Editing a nanobody against a SnoaL-like domain-containing protein

The target, a SnoaL-like domain-containing protein from Nitrobacteraceae: MSFDPMAVAVDWLDAYRAGDIEAILELHADNAVVHCGCAGRQTITGREALRAYWVDHLRKYPAGTLDDLNPWHNDGTIISYITSAGVMSALLAFDAAGRIKELECSPSHQA

The starting nanobody: DVQLVESGGGLVQPGGSLRLSCAASGFTSSIHSMGWFRQAPGKEREFIGSIRWSDDLSFYAVSEKGRFTISRDNSKNTLYLQMNSLRPEDTAVYYCAARLNRYSPIPQYWGQGTLVTVSS

The site takes in the target's N-terminal residues, Met1 to Asp4, the helix carrying Ala7, Val10, Asp11 and Asp14, a stretch from Asp20 to Leu27, and patches around Leu69 and Ala97. It mixes acidic side chains with nonpolar surface. Residues are numbered sequentially along each chain, without an antibody numbering scheme. All structures and binding effects here are computed, not measured.

The first candidate makes the edits R52E and Y103L. Binder Arg52, in CDR2, forms salt bridges with target Asp11 and Asp14, while Tyr103, in CDR3, lies against target Ala23 and Glu26. Should I expect the pair to leave binding intact, or change it? Predicted binding stays about the same, and the starting design is retained. Glu52 puts negative charge near those aspartates, while Leu103 keeps the tyrosine's contacts and adds target Leu27. Either the salt bridges matter little, or the leucine offsets their loss.

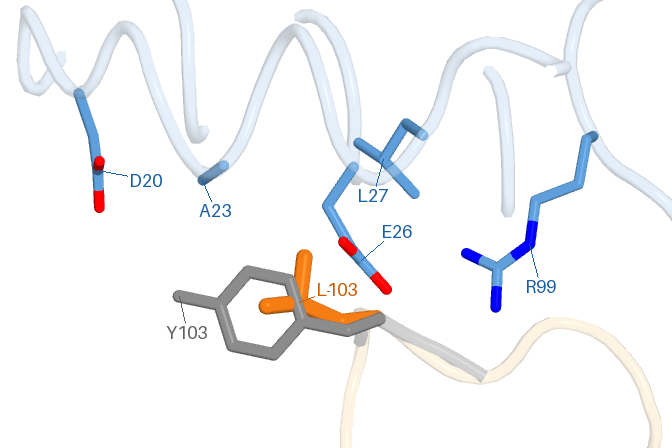
Y103L is shown with the old side chain gray, the new one orange, and target residues including Ala23, Glu26 and Leu27 blue. Throughout, dashed lines are the polar contacts of just the one model drawn; the discussion ignores those that don't recur across predictions.

P105L replaces a CDR3 proline that rests on target Val8 and Gly98. Is this edit affinity-enhancing, affinity-reducing or affinity-neutral? It is predicted to be strongly affinity-reducing, and is dropped. The candidate cannot be placed reliably on the target, so its contacts are unknown. Proline restricts the backbone and may hold the loop in a shape that leucine cannot maintain.

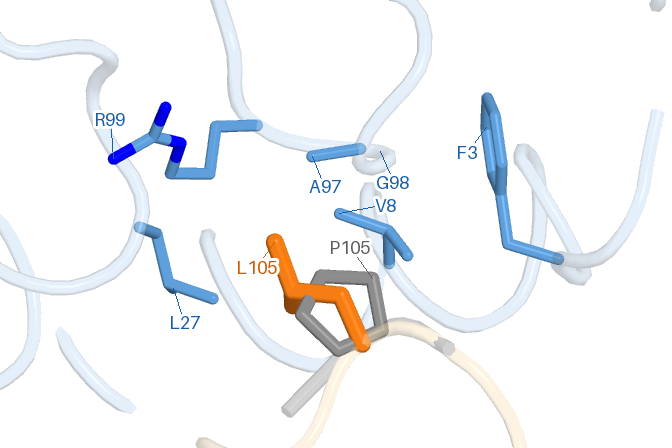
P105L is shown with target Val8, Leu27 and Gly98.

I106L alters a CDR3 residue touching target Ser2, Phe3 and Ala97. Does it give better affinity than the best design so far? Yes, predicted affinity is better, and the edit is carried forward. Leu106 has the same partners, but binder Tyr103 gains a hydrogen bond to target Asp20, and binder Pro105 reaches target Leu27 and Arg99. Moving the side chain's branch away from the backbone may help the loop settle.

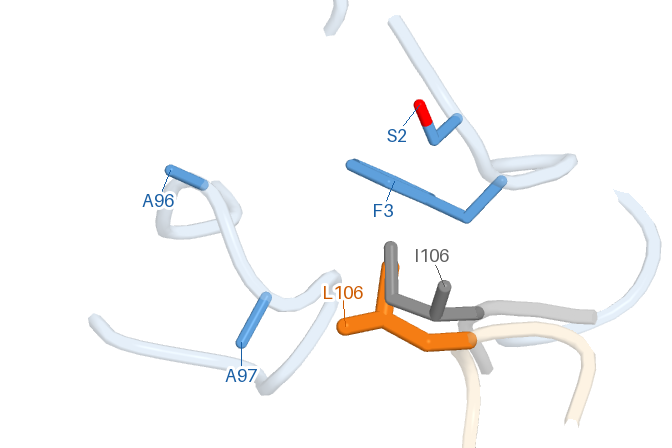
I106L is shown with target Ser2, Phe3, Ala96 and Ala97.

P107F puts an aromatic ring in place of a CDR3 proline that only grazes target Ser2. Is this candidate worth synthesizing if my goal is tighter binding? No, it is predicted to bind worse. Phe107 makes a backbone hydrogen bond with target Ser2 and meets Phe3, and the binder's framework gains contacts with target Met1 and Ser2. These additions do not explain the decline; losing proline's rigidity may outweigh them.

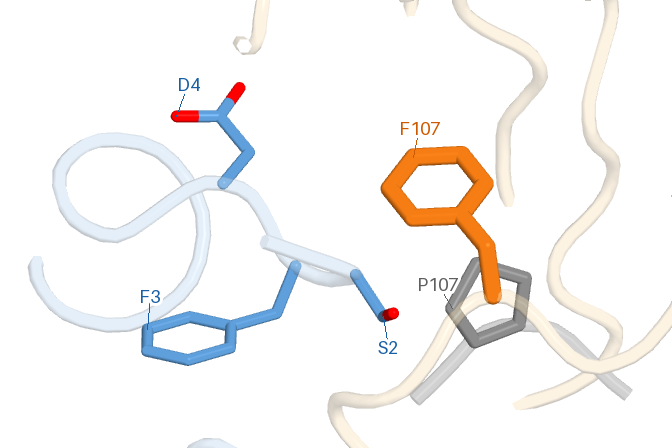
P107F is shown with target Ser2, Phe3 and Asp4.

H32Y and R52N come together. Binder His32, in CDR1, hydrogen-bonds to target Asp11, and binder Arg52 pairs with Asp11 and Asp14. How does this candidate compare with the best design so far? It is predicted to underperform by a wide margin. Tyr32 still bonds to Asp11, but Asn52 has no stable partner, and binder Arg102 and Tyr103 lose their links to target Asp20. The bulkier tyrosine may disturb CDR3, though neither edit can be blamed alone.

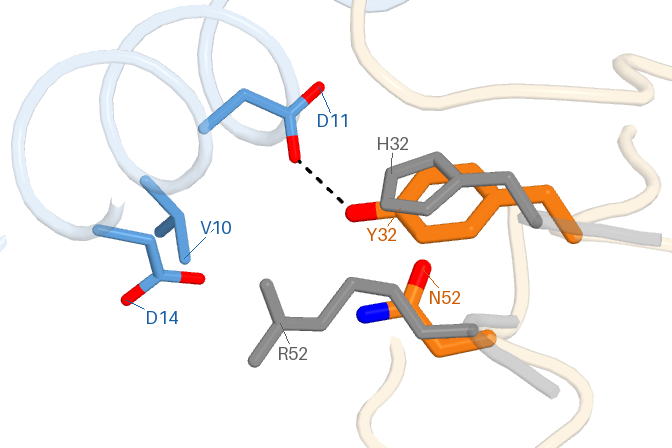
H32Y and R52N are shown with target Val10, Asp11 and Asp14.

H32K exchanges the same histidine, with its hydrogen bond to target Asp11, for lysine. Should I expect binding to hold or to change? It is predicted to change for the worse. Lys32 makes no lasting contact, and CDR3 again lets go of target Asp20. A positive charge near an acid does not guarantee a salt bridge, and the compact histidine probably positions its donor better.

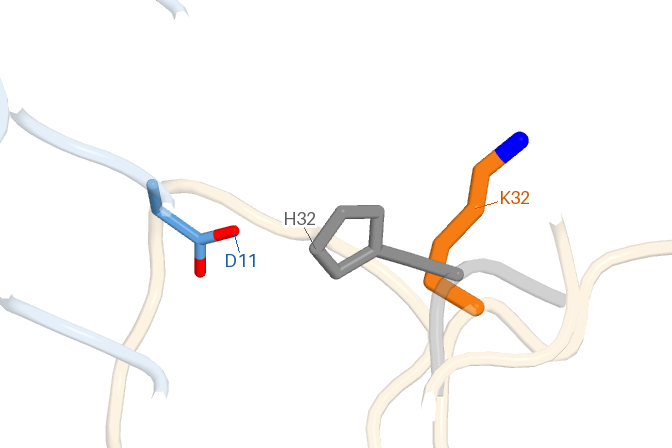
H32K is shown with target Asp11.

H32D and S104R replace that partner of target Asp11 and a CDR3 serine that brushes target Arg99. Do they enhance affinity, reduce it or leave it unchanged? They greatly reduce computed affinity, so His32 and Ser104 stay. Neither new residue engages the target steadily, and CDR3 loses its bonds to target Asp20 and Arg99. Like charges may be responsible, with Asp32 near target Asp11 and Arg104 near target Arg99.

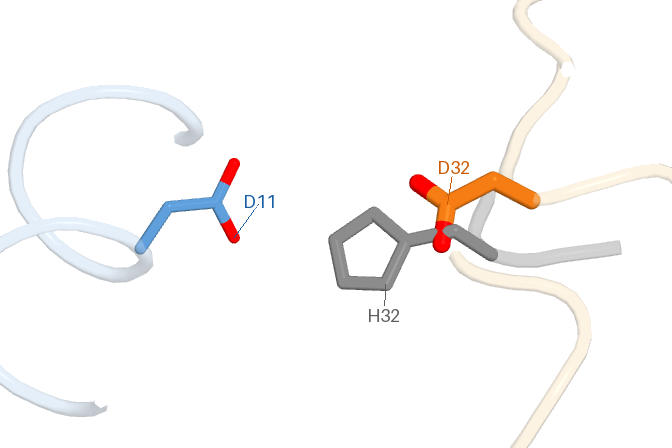
H32D is shown with target Asp11.

L57M and R102P alter a CDR2 leucine that just reaches target Val10 and a CDR3 arginine that lies against target Asp11 and forms a salt bridge with Asp20. Is affinity better than in the best design so far? Yes, modelled affinity improves, and both edits are kept. Met57 settles against Val10 and Pro102 still touches Asp11, although the salt bridge and binder Tyr103's bond to Asp20 disappear. Closer packing or a stiffer loop could account for the gain. It also suggests that losing Asp20 does not by itself explain the earlier declines.

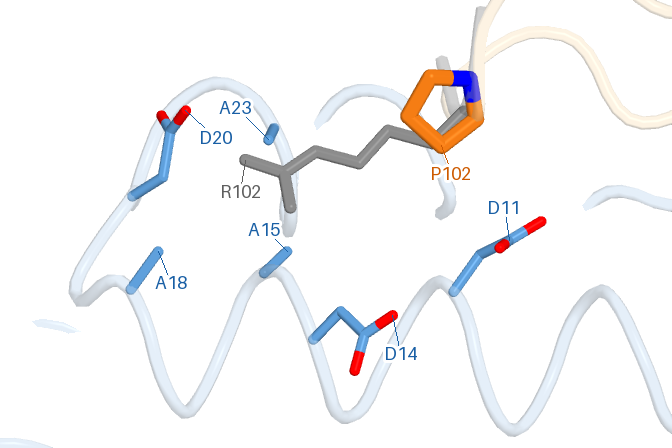
R102P is shown with target Asp11, Asp14, Asp20 and Ala23.

S50R and P105E replace a CDR2 serine hydrogen-bonded to target Asp4 and the proline touching target Val8, Gly98 and Arg99. Is this candidate worth making for tighter binding? No, it is expected to bind far worse. The nanobody adopts a different pose, with Arg50 pairing with target Asp11 and Asp14, and Glu105 meeting target Arg17 and Leu66. The original arrangement probably cannot accommodate one or both of these larger, charged residues.

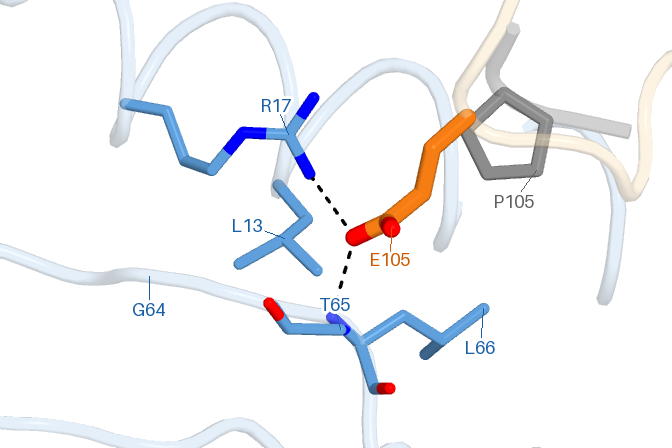
P105E is shown with target Arg17 and Leu66, the old binder overlaid on the new pose.

F59E and Y103R each exchange a ring for a charge. Binder Phe59, in CDR2, covers target Asp4, Met6, Ala7, Val10 and Leu69, while binder Tyr103 touches target Ala23 and Glu26. How does the pair fare against the best design so far? It is predicted to underperform. Arg103 gains salt bridges to target Asp20 and Glu26, but Glu59 gives up much of the ring's packing and sits near the like-charged Asp4. Binder Arg52 and Pro102 also lose target Asp11. An acid on a largely nonpolar patch is a plausible cause.

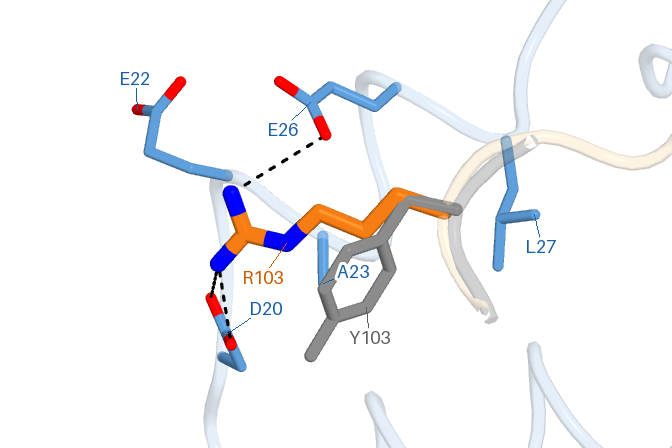
Y103R is shown with target Asp20, Ala23 and Glu26.

S33L enlarges a CDR1 serine that has no consistent contact with the target. Should I expect it to leave binding intact, or change it? It changes predicted binding for the better and is carried forward. Leu33 only skims target Ala7, and binder Arg52 loses its salt bridge to target Asp11, so the contacts do not explain the gain. Leucine may fill space among the binder's loops.

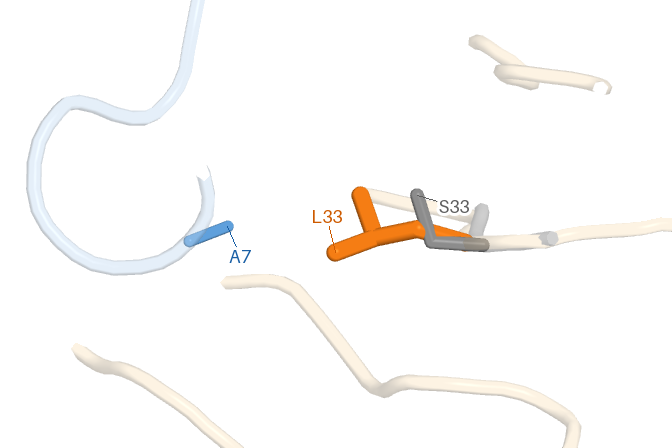
S33L is shown with target Ala7.

F59L puts a smaller nonpolar side chain in place of the binder ring spanning target Asp4, Met6, Ala7, Val10 and Leu69. Is it affinity-enhancing, affinity-reducing or affinity-neutral? The prediction is affinity-reducing. Leu59 holds Met6, Ala7 and Leu69 but misses Asp4 and Val10, suggesting that this patch needs breadth as well as hydrophobicity.

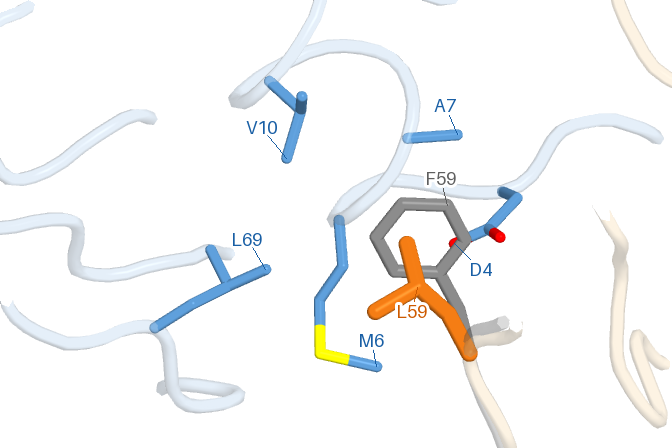
F59L is shown with target Asp4, Met6, Ala7, Val10 and Leu69.

F59G removes the side chain from that same patch altogether. Does it give better affinity than the best design so far? No, predicted affinity is poorer, and Phe59 stays. Gly59 has no persistent contact with the target. As with leucine and glutamate here, reduced coverage of the nonpolar surface is the likely cost.

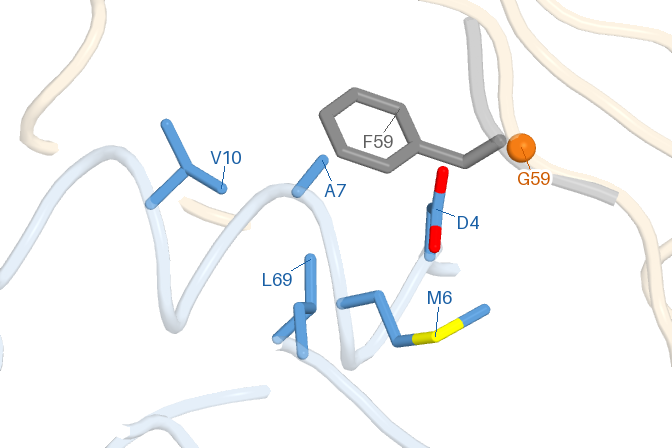
F59G is shown with target Asp4, Met6, Ala7, Val10 and Leu69.

L106D and P107G change neighbours in CDR3: the leucine against target Ser2, Phe3 and Ala97, and the proline at the edge of Ser2. Would this candidate be worth synthesizing for tighter binding? No, its computed binding is far worse. Asp106 makes a backbone hydrogen bond with Ala97 and a salt bridge with target Arg99, but leaves Ser2 and Phe3, while Gly107 finds no steady partner. Lost nonpolar packing, a floppier loop or both may outweigh the new polar bonds.

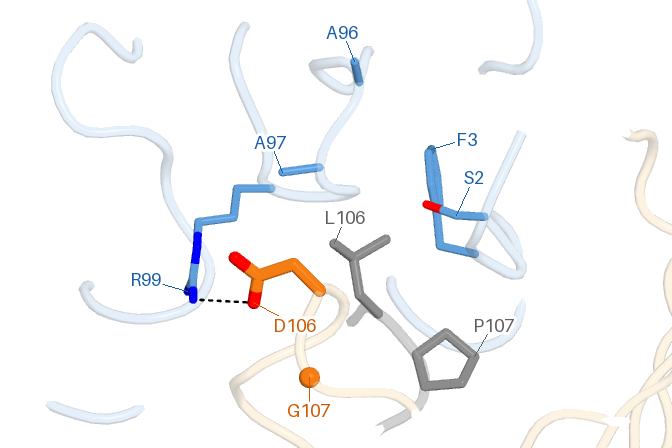
L106D and P107G are shown with target Ser2, Phe3, Ala97 and Arg99.

L106I restores the starting residue where binder Leu106 meets target Ser2, Phe3 and Ala97. How does it compare with the best design so far? It is predicted to roughly match it, and Leu106 is retained. Isoleucine touches the same residues. Leucine's earlier advantage does not reappear, so it may depend on surrounding positions that have since changed.

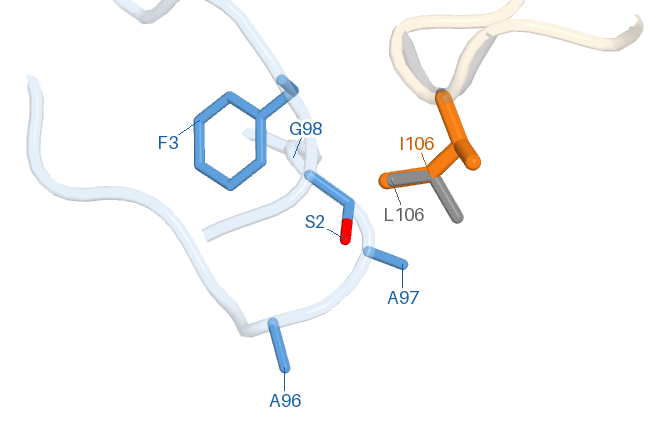
L106I is shown with target Ser2, Phe3 and Ala97.

R99G and Y103M both fall in CDR3. Binder Arg99 forms a salt bridge with target Asp11; binder Tyr103 touches target Ala23 and Glu26 and has a backbone hydrogen bond to the target's own Arg99. Should I expect binding to hold or to change? It is predicted to change greatly for the worse. No dependable bound structure emerges. Since Tyr103 has been replaced before without that result, losing the arginine is the likelier cause, though it is not tested alone.

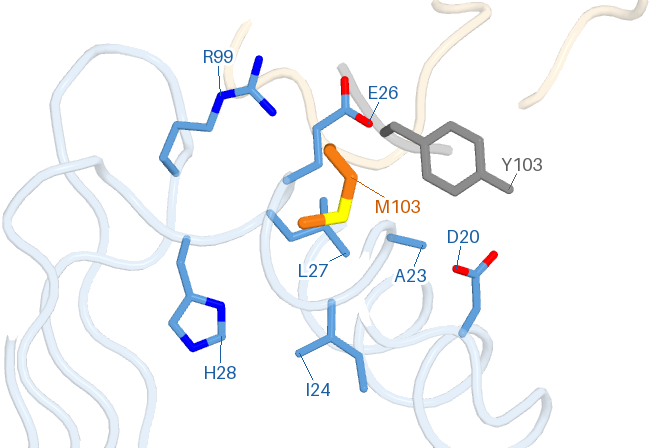
Y103M is shown with target Ala23, Glu26 and Arg99, the candidate overlaid on the earlier design's pose.

L33D and R99K replace the CDR1 leucine that skims target Ala7 and the CDR3 arginine paired with target Asp11. Is the pair affinity-enhancing, affinity-reducing or affinity-neutral? It is predicted to be strongly affinity-reducing, and is not kept. The pose is again too uncertain to read contacts from. Lysine keeps the charge but may miss arginine's hydrogen-bonding geometry, and Asp33 may be repelled by the acidic site.

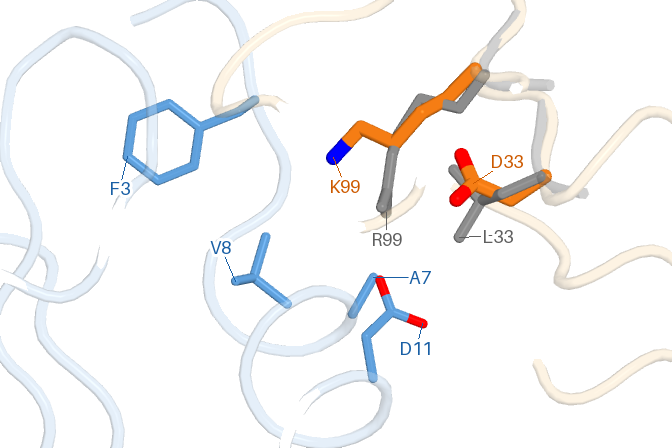
R99K and L33D are shown with target Ala7 and Asp11, the candidate overlaid on the earlier design's pose.

The best design overall carries S33L, L57M, R102P and I106L. It is predicted to bind far better than the starting nanobody, and its interface is modelled with confidence.

Its sequence: DVQLVESGGGLVQPGGSLRLSCAASGFTSSIHLMGWFRQAPGKEREFIGSIRWSDDMSFYAVSEKGRFTISRDNSKNTLYLQMNSLRPEDTAVYYCAARLNPYSPLPQYWGQGTLVTVSS

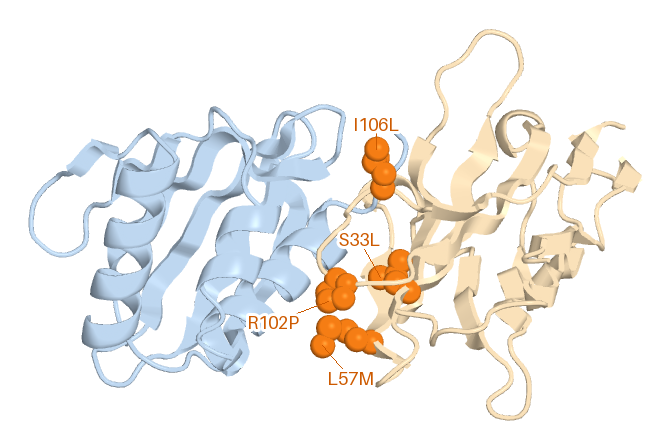
The final complex shows the target in pale blue and the binder in pale orange, with side chains that differ from the start as orange spheres.

The predictions favor a binder that covers this target's nonpolar patches with well-fitting side chains. That means a broad aromatic ring at binder position 59 over target Met6, Ala7, Val10 and Leu69, proline at 105 against target Val8 and Gly98, and leucine or isoleucine at 106 beside target Phe3. They also favor leucine at binder position 33, proline at 107, and Met57 with Pro102 as a pair. The binder's framework residues Phe37, Arg45, Phe47 and Trp110 hold the target's N-terminus, but their importance is untested.

Among polar contacts, the predictions favor keeping binder His32 and Arg99 on target Asp11 and binder Ser50 on target Asp4, although the evidence for Arg99 and Ser50 comes only from paired edits. Salt bridges from binder positions 52 and 102 appear more dispensable. The predictions argue against shrinking binder Phe59, replacing Pro105 or Pro107, and trading nonpolar packing for charge, even when a new salt bridge forms.